Mutating an antibody Fv against a Clostridium DUF4351 domain-containing protein

A phenylalanine near the C-terminal end of the target sequence stands out in a site made mostly of charged side chains. The target is a DUF4351 domain-containing protein from Clostridium, possibly just one domain of it, and the binder is an antibody Fv. All structures and changes in binding described here were computed, and none was checked by experiment.

Target sequence: MTKTLFDPEVEKRGIEKGIAEGKAELLIKLLLKKFKNLPADYKDKIMNLPINAIDRIGMDIFDIDSVEELEEYFKFSE

Starting Fv: VH: QITLKESGPTLVKPTQTLTLTCTFSGFLLSDSDNSTSWIRQPPGKALEWLASISIHDKKYYNPSLKSRLTVTKDTSKNQVVLTMTNMDPVDTATYYCAREDRFYFKYWGQGTLVTVSS VL: DIQMTQSPSSLSTSVGDRVTITCRASQDISNYLAWYQQKPGKAPKLLIYDATNLQSGVASRFSGSGSGTDFTFTISSLQPEDVATYFCQQYGSRRLTFGQGTKLEIK

Co-folded model of the target and the binder:
Amino acid sequence: MTKTLFDPEVEKRGIEKGIAEGKAELLIKLLLKKFKNLPADYKDKIMNLPINAIDRIGMDIFDIDSVEELEEYFKFSE
Amino acid sequence: QITLKESGPTLVKPTQTLTLTCTFSGFLLSDSDNSTSWIRQPPGKALEWLASISIHDKKYYNPSLKSRLTVTKDTSKNQVVLTMTNMDPVDTATYYCAREDRFYFKYWGQGTLVTVSS
Amino acid sequence: DIQMTQSPSSLSTSVGDRVTITCRASQDISNYLAWYQQKPGKAPKLLIYDATNLQSGVASRFSGSGSGTDFTFTISSLQPEDVATYFCQQYGSRRLTFGQGTKLEIK
């Protein structure tokens, strides 16, 4: 029989996924507020970044002066 | 085969302005994939990051030295230039240019020792 | 600024021995850490990036581990050509900083 809905490892992975998605969504909101627009595919690229790359953009946000500078961070996606 | 070469004076007097040039071979700066950084190493001491210039001409400076540093890029000459004002004997170091990928440095120049003395 | 504290500052050991060098970051830098080898009069050579990834063309006896604040560099079996200074570099922030280095010698 399959694992139950209340498996602690499944719940842990669900929480981690939710945290990563929440961080990416917050970052996108901040970038839109800062730059007004993003290229159409940048939202998807940011949603697909590993969590540490999302955190890195967030830590650098006051040093990022143009949308094109985000390309440096997309290299972290593998 | 990507190569970088630093050029400029090897002896500078205190208070003078140092200008160093990094010339790239094996790729074009206009290709715009990576950032270029200047890093120095005083004899027997740790490396110190000085400045970077990104593919979009964004410039970043070590805050402790920011008022003394200027980095520029000349894509027609395939060069990155560092200017450092008001040189002092404590600035004696080997100066490297390096090409970064994801903020670490795979390609380095050979370095040029700059001595600051009367 | 993120300070990198590297230990030991020097190490003398024998060919074939396992070598361990550590770097500690003053704040969490995730896995954004590189290790370099530098021989006298030469530019640094990148060995390891992202804490654990071996750079292409680097011997497999070199390895890295760790994340967050504590990082370890290992040479599994020291060779005579490994005499050099080794140092870490953090890139968890835009203000890049380097460890002060570990001078590795053979007895």
């Amino acid at each position: 029989m399959t694992k139950t809905l209340f498996d602690p490892e499944v719940e842990k992975r669900g929480i981690e996924k939710g945290i990563a998605e929440g961080k990416a969504e917050l970052l996108i909101k901040l970038l839109l507020k800062k730059f007004k627009n993003l290229p159409a595919d940048y939202k998807d690229k940011i949603m697909n970044l590993p969590i540490n790359a999302i955190d890195r953009i967030g830590m650098d946000i006051f040093d990022i002066d143009s949308v094109e500078e985000l390309e440096e961070y997309f290299k972290f996606s593998e | 085969q990507i190569t970088l070469k630093e050029s400029g004076p090897t002896l500078v007097k205190p208070t003078q302005t140092l200008t160093l040039t990094c010339t790239f071979s094996g790729f074009l700066l206009s290709d715009s994939d990576n950032s270029t950084s200047w890093i120095r190493q005083p004899p027997g001491k740790a490396l110190e990051w000085l400045a970077s210039i990104s593919i979009h001409d964004k410039k970043y400076y070590n805050p402790s030295l920011k008022s003394r540093l200027t980095v520029t890029k000349d894509t027609s000459k395939n060069q990155v230039v560092l200017t450092m004002t008001n040189m002092d004997p404590v600035d004696t170091a080997t100066y490297y240019c390096a090409r970064e990928d994801r903020f670490y440095f795979k390609y380095w120049g050979q370095g040029t020792l700059v001595t600051v003395s009367s | 600024d993120i300070q990198m504290t590297q230990s030991p500052s020097s190490l003398s050991t024998s060919v074939g021995d396992r070598v361990t060098i550590t770097c500690r970051a003053s704040q969490d830098i995730s896995n954004y850490l590189a290790w370099y080898q530098q021989k006298p009069g030469k530019a640094p050579k990148l060995l390891i990036y992202d804490a654990t990834n071996l750079q292409s063309g680097v011997a497999s006896r070199f390895s890295g581990s760790g994340s967050g604040t504590d990082f370890t560099f290992t040479i599994s079996s020291l060779q005579p050509e490994d005499v050099a200074t080794y140092f870490c570099q953090q890139y968890g922030s835009r203000r890049l900083t380097f460890g002060q280095g570990t001078k590795l010698e053979i007895k």

Numbering runs sequentially along each chain. Binder residues are marked HC (heavy chain) or LC (light chain), and unmarked residues belong to the target.

Trial 1 was HC S35G, at a CDR-H1 serine that only grazed Glu72. The ranking hardly moved, so the starting design remained the current lead. Glycine made no lasting contact, and the hydroxyl apparently contributed little at this stage.

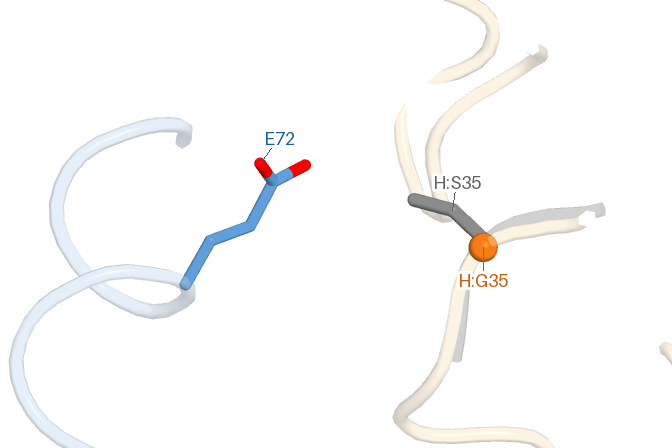
HC S35G beside Glu72, with the old side chain gray, the new one orange and the target blue. Here and below, any dashes link polar atoms that lie close in one sampled model; only those that persist from model to model count as bonds in the text.

Trial 2, LC Y32F, removed the hydroxyl from a CDR-L1 tyrosine that hydrogen-bonded to Asn52 and to the backbones of Asn52 and Ala53, while resting against Asn52 and Phe76. The variant was predicted to bind better and became the current lead. Phenylalanine kept both packing partners and added Arg56. The hydrogen bonds may not have repaid the cost of stripping water from the hydroxyl.

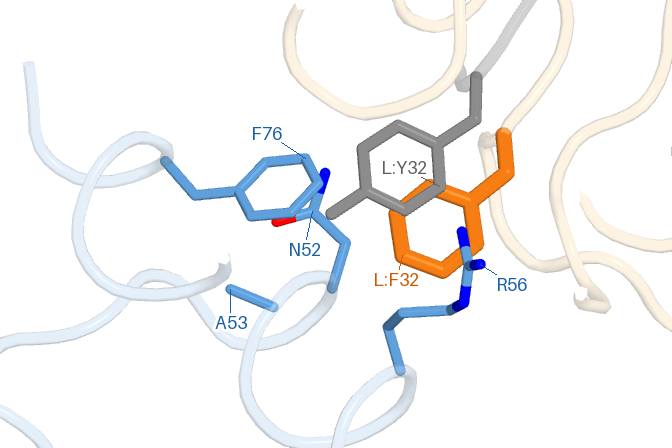
LC Y32F with Asn52, Ala53, Arg56 and Phe76.

Trial 3 made LC R94Y in CDR-L3. The arginine formed a salt bridge with Glu72 and a hydrogen bond to Tyr73, although it lay near the similarly charged Arg56. This design ranked far lower. No reliable complex could be modelled, but losing the salt bridge probably outweighed any relief from repulsion.

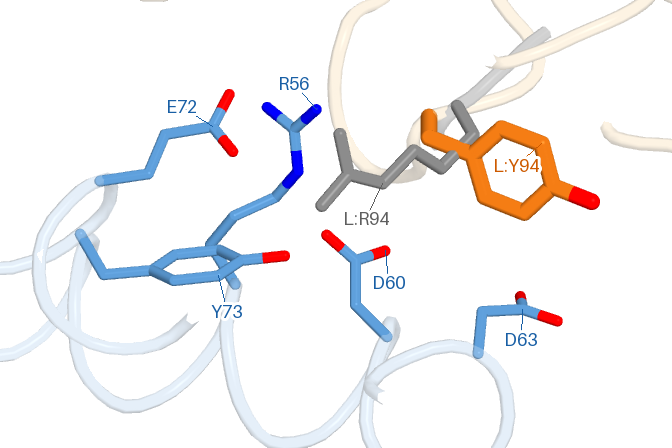
LC R94Y with Arg56, Asp60, Glu72 and Tyr73.

In trial 4, HC R102H replaced a CDR-H3 arginine lying against Lys75 and Phe76. Predicted binding was worse. The histidine's placement was uncertain, though its short ring may be unable to cover the surface that a long, flexible arginine reaches.

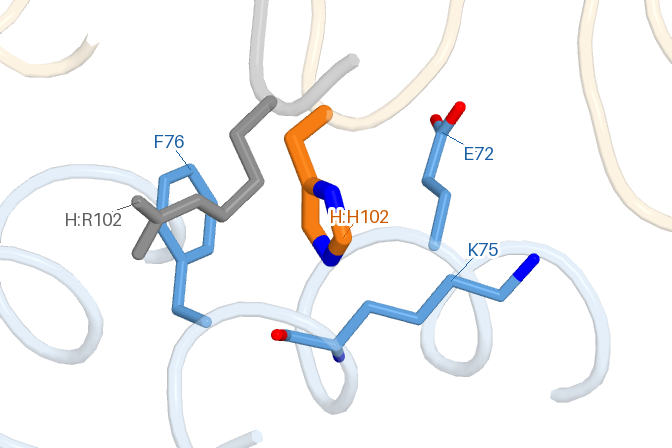
HC R102H near Glu72, Lys75 and Phe76.

Trial 5 combined HC D33E + HC R102K + LC R94F. HC Asp33 had a backbone hydrogen bond to Lys75, HC Arg102 leaned on Lys75 and Phe76, and LC Arg94 held Glu72 and Tyr73. The combination ranked far below the current lead and gave no dependable structure. That resembled the earlier aromatic substitution at LC 94, but the other two mutations could have contributed.

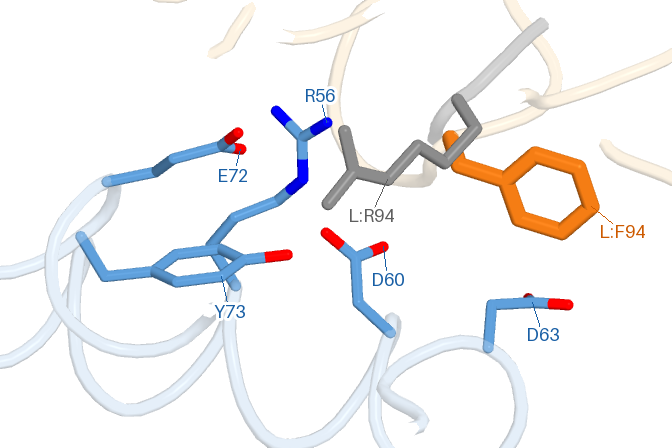
LC R94F with Arg56, Asp60, Glu72 and Tyr73.

Trial 6, LC R94S, put a small polar residue in place of the arginine bonded to Glu72 and Tyr73. It was predicted to bind worse, though the drop was smaller than with tyrosine. Its geometry was unresolved. One reading is that losing the arginine was costly in itself, and a bulky ring added a further penalty.

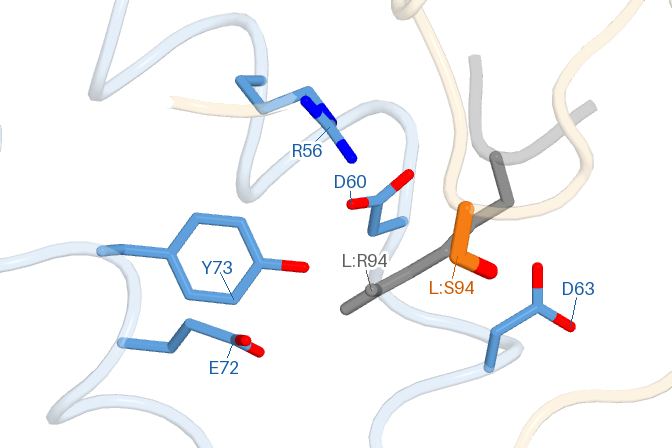
LC R94S with Arg56, Asp60, Glu72 and Tyr73.

Trial 7 was HC Y60S, at a CDR-H2 tyrosine in marginal contact with Glu69. It ranked about level and was not kept. Serine found no steady partner, suggesting that the ring was dispensable. The salt bridge from LC Arg94 to Glu72 also vanished in this model, so that bridge alone may not explain the arginine's value.

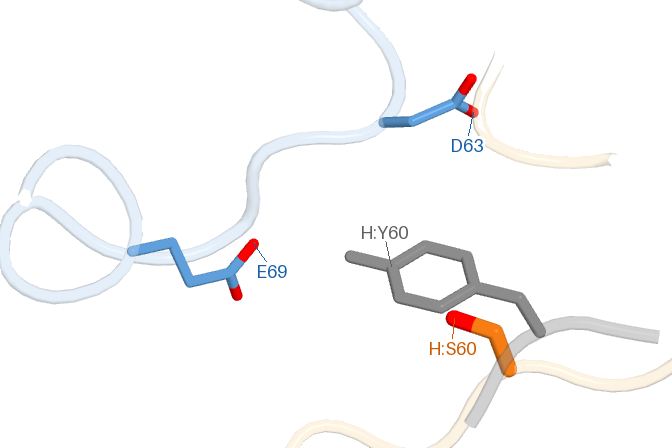
HC Y60S near Asp63 and Glu69.

Trial 8 introduced HC R102D + HC F103K + LC S93N. HC Arg102 touched Lys75 and Phe76, HC Phe103 nestled among Arg56, Tyr73 and Phe76, and LC Ser93 brushed Arg56. The result was predicted to bind far worse, and its contacts could not be assigned. A lysine at HC 103 would plausibly sacrifice aromatic packing and bring positive charge beside Arg56, although it was never tested alone.

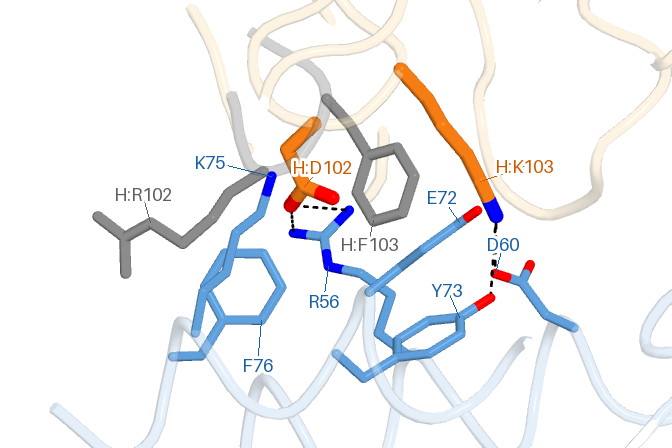
HC R102D + HC F103K with Arg56, Tyr73, Lys75 and Phe76.

Trial 9 tried HC D57N + HC R102K + LC F32Y. HC Asp57 had no stable contact, HC Arg102 lay on Lys75 and Phe76, and LC Phe32 met Asn52, Arg56 and Phe76. This set ranked lower, without a trustworthy binding geometry. Undoing the gain from trial 2 could account for that, leaving it unclear whether lysine can stand in for HC Arg102.

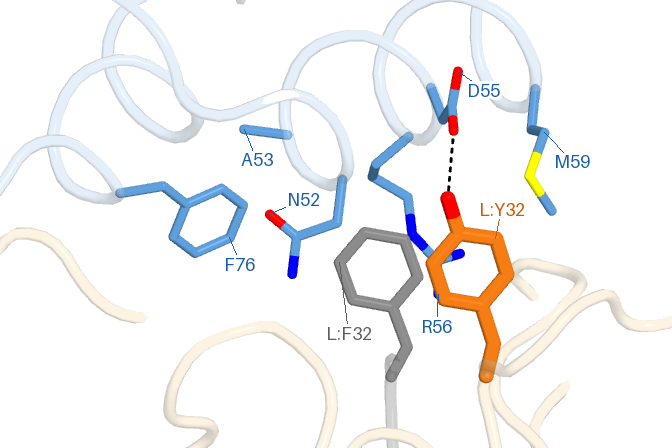
LC F32Y with Asn52, Ala53, Arg56 and Phe76.

Trial 10 was HC N34G + HC R102L + LC N31S. HC Asn34 skimmed Lys75, HC Arg102 contacted Lys75 and Phe76, and LC Asn31 hydrogen-bonded to Asn52. Binding was predicted to worsen. The model was too uncertain to show why, though shorter side chains might have lost both the packing and the hydrogen bond.

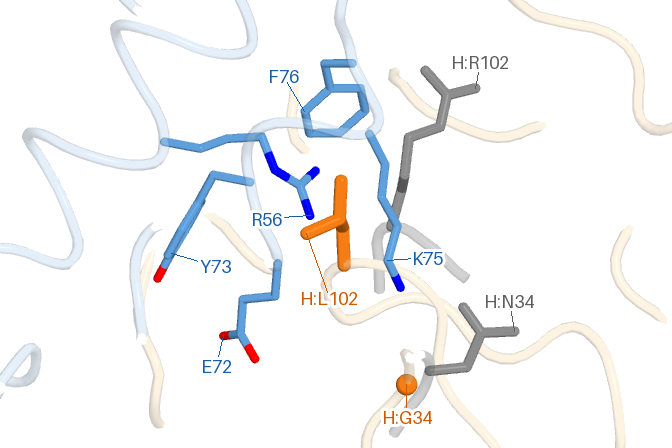
HC N34G + HC R102L near Glu72, Lys75 and Phe76.

Trial 11 brought together HC I55F + HC H56Q + LC S30I. HC Ile55 had no consistent partner, HC His56 lay against Glu68 and hydrogen-bonded to its backbone, and LC Ser30 just reached Asn52. The design ranked higher, and all three mutations entered the current lead. HC Phe55 now lay across Glu71 and Glu72, HC Gln56 kept the backbone bond, and LC Ile30 packed against Asp55 and Met59. Meanwhile HC Arg102 lost touch with Lys75, and LC Phe32 with Phe76. Added nonpolar coverage is a likely explanation, since even acidic residues offer methylene groups to pack against, but no single mutation can be credited.

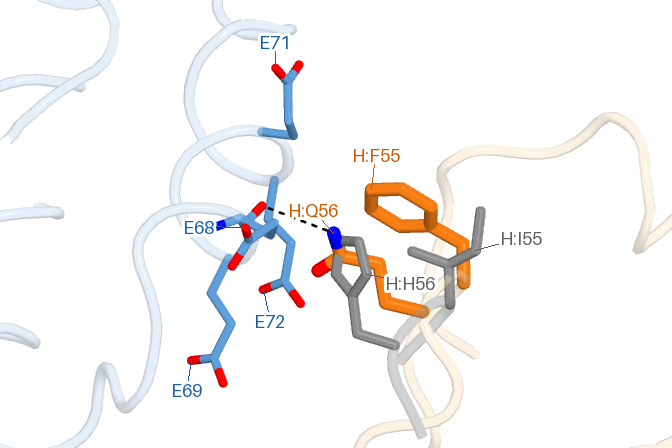
HC I55F + HC H56Q with Glu68, Glu69, Glu71 and Glu72.

Trial 12 made HC F103Y + LC F32E + LC S93D. All three original residues bordered Arg56, the serine only faintly. HC Phe103 also touched Tyr73 and Phe76, and LC Phe32 touched Asn52 and Asp55. The variant ranked far lower and could not be placed reliably. Arg56 has acidic neighbours, Asp55 and Asp60, which may have repelled the new carboxylates, and altering both rings probably disturbed packing.

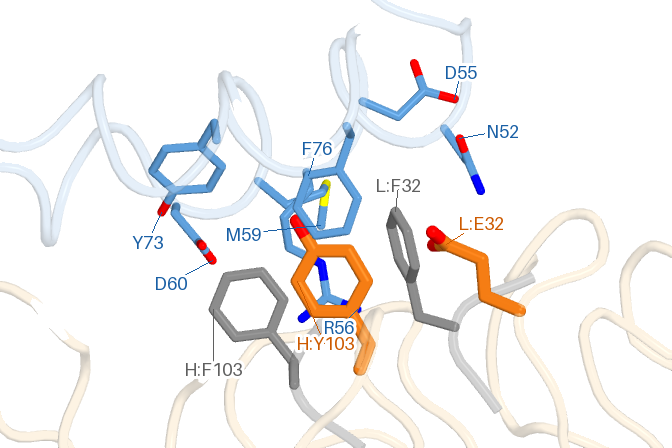
HC F103Y + LC F32E with Asp55, Arg56, Tyr73 and Phe76.

Trial 13 tested LC S93E alone, at the serine on the fringe of Arg56. Predicted binding was essentially unchanged, and serine stayed. Glutamate made the same faint contact without forming a salt bridge. Its tolerance here suggests that the drop in trial 12 came mainly from one or both ring positions.

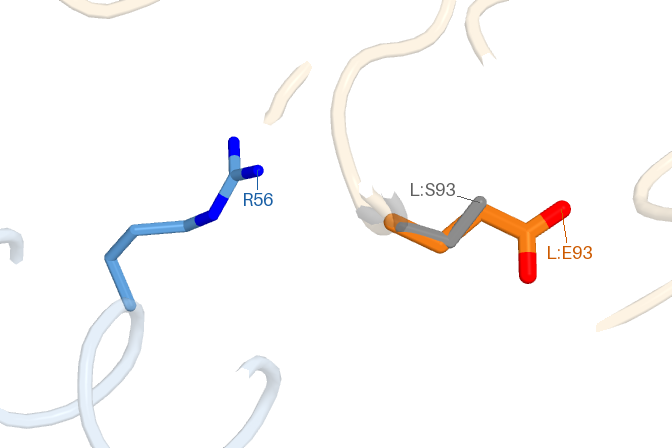
LC S93E beside Arg56.

Trial 14 was HC D33K + HC N34D + HC S54N. HC Asp33 had its backbone hydrogen bond to Lys75, while HC Asn34 and HC Ser54 lightly touched Lys75 and Glu72, respectively. Predicted to bind better, this design became the current lead. HC Lys33 kept the backbone bond and gained a salt bridge to Glu71, HC Asp34 paired with Lys75, and HC Asn54 stayed peripheral. The rearranged CDR-H1 charges seem to have complemented the target helix, although the mutations were not separated.

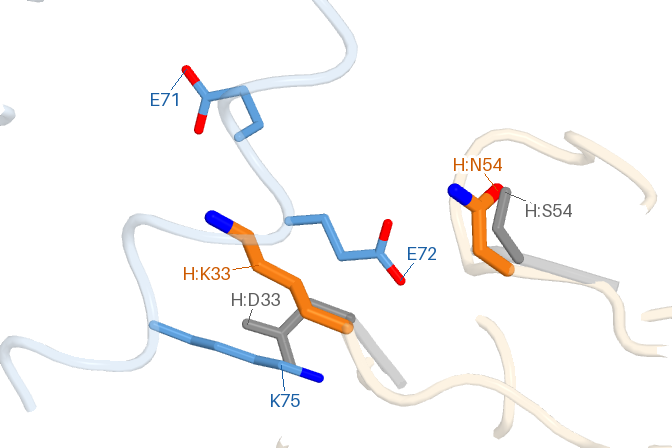
HC D33K + HC S54N with Glu71, Glu72 and Lys75.

Trial 15 applied HC N54Y + HC Y60F + LC S93T at positions with only glancing contacts: HC Asn54 with Glu72, HC Tyr60 with Glu69 and Glu72, and LC Ser93 with Arg56 and Asp60. It ranked much the same and was not adopted. HC Tyr54 settled on Glu72 and HC Phe60 on Asp63, while LC Thr93 still only grazed Arg56. HC Gln56 lost its bond to the Glu68 backbone, which perhaps cancelled the new packing.

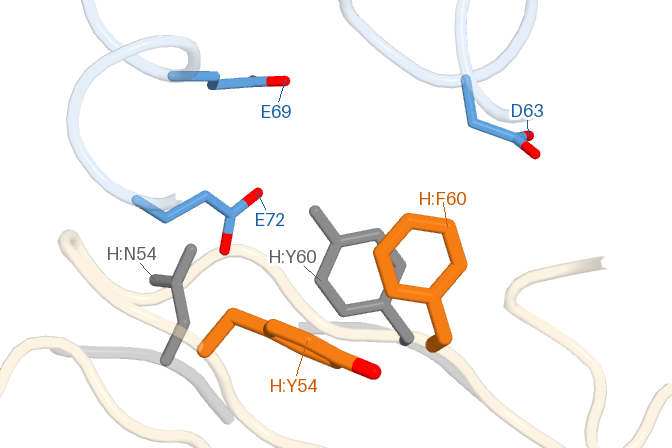
HC N54Y + HC Y60F with Asp63, Glu69 and Glu72.

Trial 16, HC Y104A, shortened a CDR-H3 residue that had no sustained contact with the target. It ranked higher and was carried forward. Alanine made no steady contact either, but HC Glu100 gained a salt bridge to Lys75, while also coming near the like charge of Glu72. Removing the ring may have let the loop settle differently.

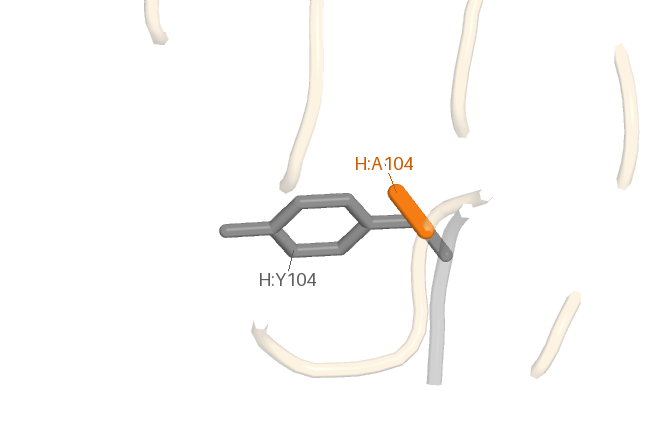
HC Y104A, with no target residue close enough to be drawn.

The design from trial 16 was the best overall and was predicted to bind far better than the start, with a confidently modelled interface. It carried HC D33K + N34D + S54N + I55F + H56Q + Y104A and LC S30I + Y32F.

Final Fv: VH: QITLKESGPTLVKPTQTLTLTCTFSGFLLSDSKDSTSWIRQPPGKALEWLASINFQDKKYYNPSLKSRLTVTKDTSKNQVVLTMTNMDPVDTATYYCAREDRFAFKYWGQGTLVTVSS VL: DIQMTQSPSSLSTSVGDRVTITCRASQDIINFLAWYQQKPGKAPKLLIYDATNLQSGVASRFSGSGSGTDFTFTISSLQPEDVATYFCQQYGSRRLTFGQGTKLEIK

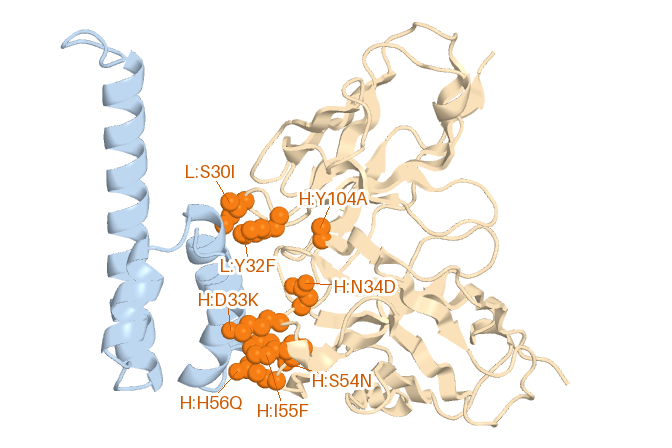
The final complex, with the target pale blue, the binder pale orange and side chains that differ from the start as orange spheres.

For this target, the predictions favor nonpolar packing surrounded by well-placed charges. The packing comes from HC Phe103 against Arg56, Tyr73 and Phe76, the long HC Arg102 on Phe76, and phenylalanine rather than tyrosine at LC 32. Hydrophobic residues at LC 30 and HC 55 extend it, though they were only tested as part of a group.

Among the charges, the best supported is LC Arg94, which reached Asp60, Glu72 and Tyr73 in the final model. That model also paired HC Lys33 with Glu71, HC Lys58 with Asp65 and Glu69, LC Arg95 with Asp63, and both HC Asp34 and HC Glu100 with Lys75. The predictions favor a small residue at HC 104 and showed little preference among the changes tried at HC 35 and HC 60. They argue against replacing LC Arg94, especially with a ring, against replacing HC Arg102 and, less directly, against putting charged side chains at HC 103 or LC 32.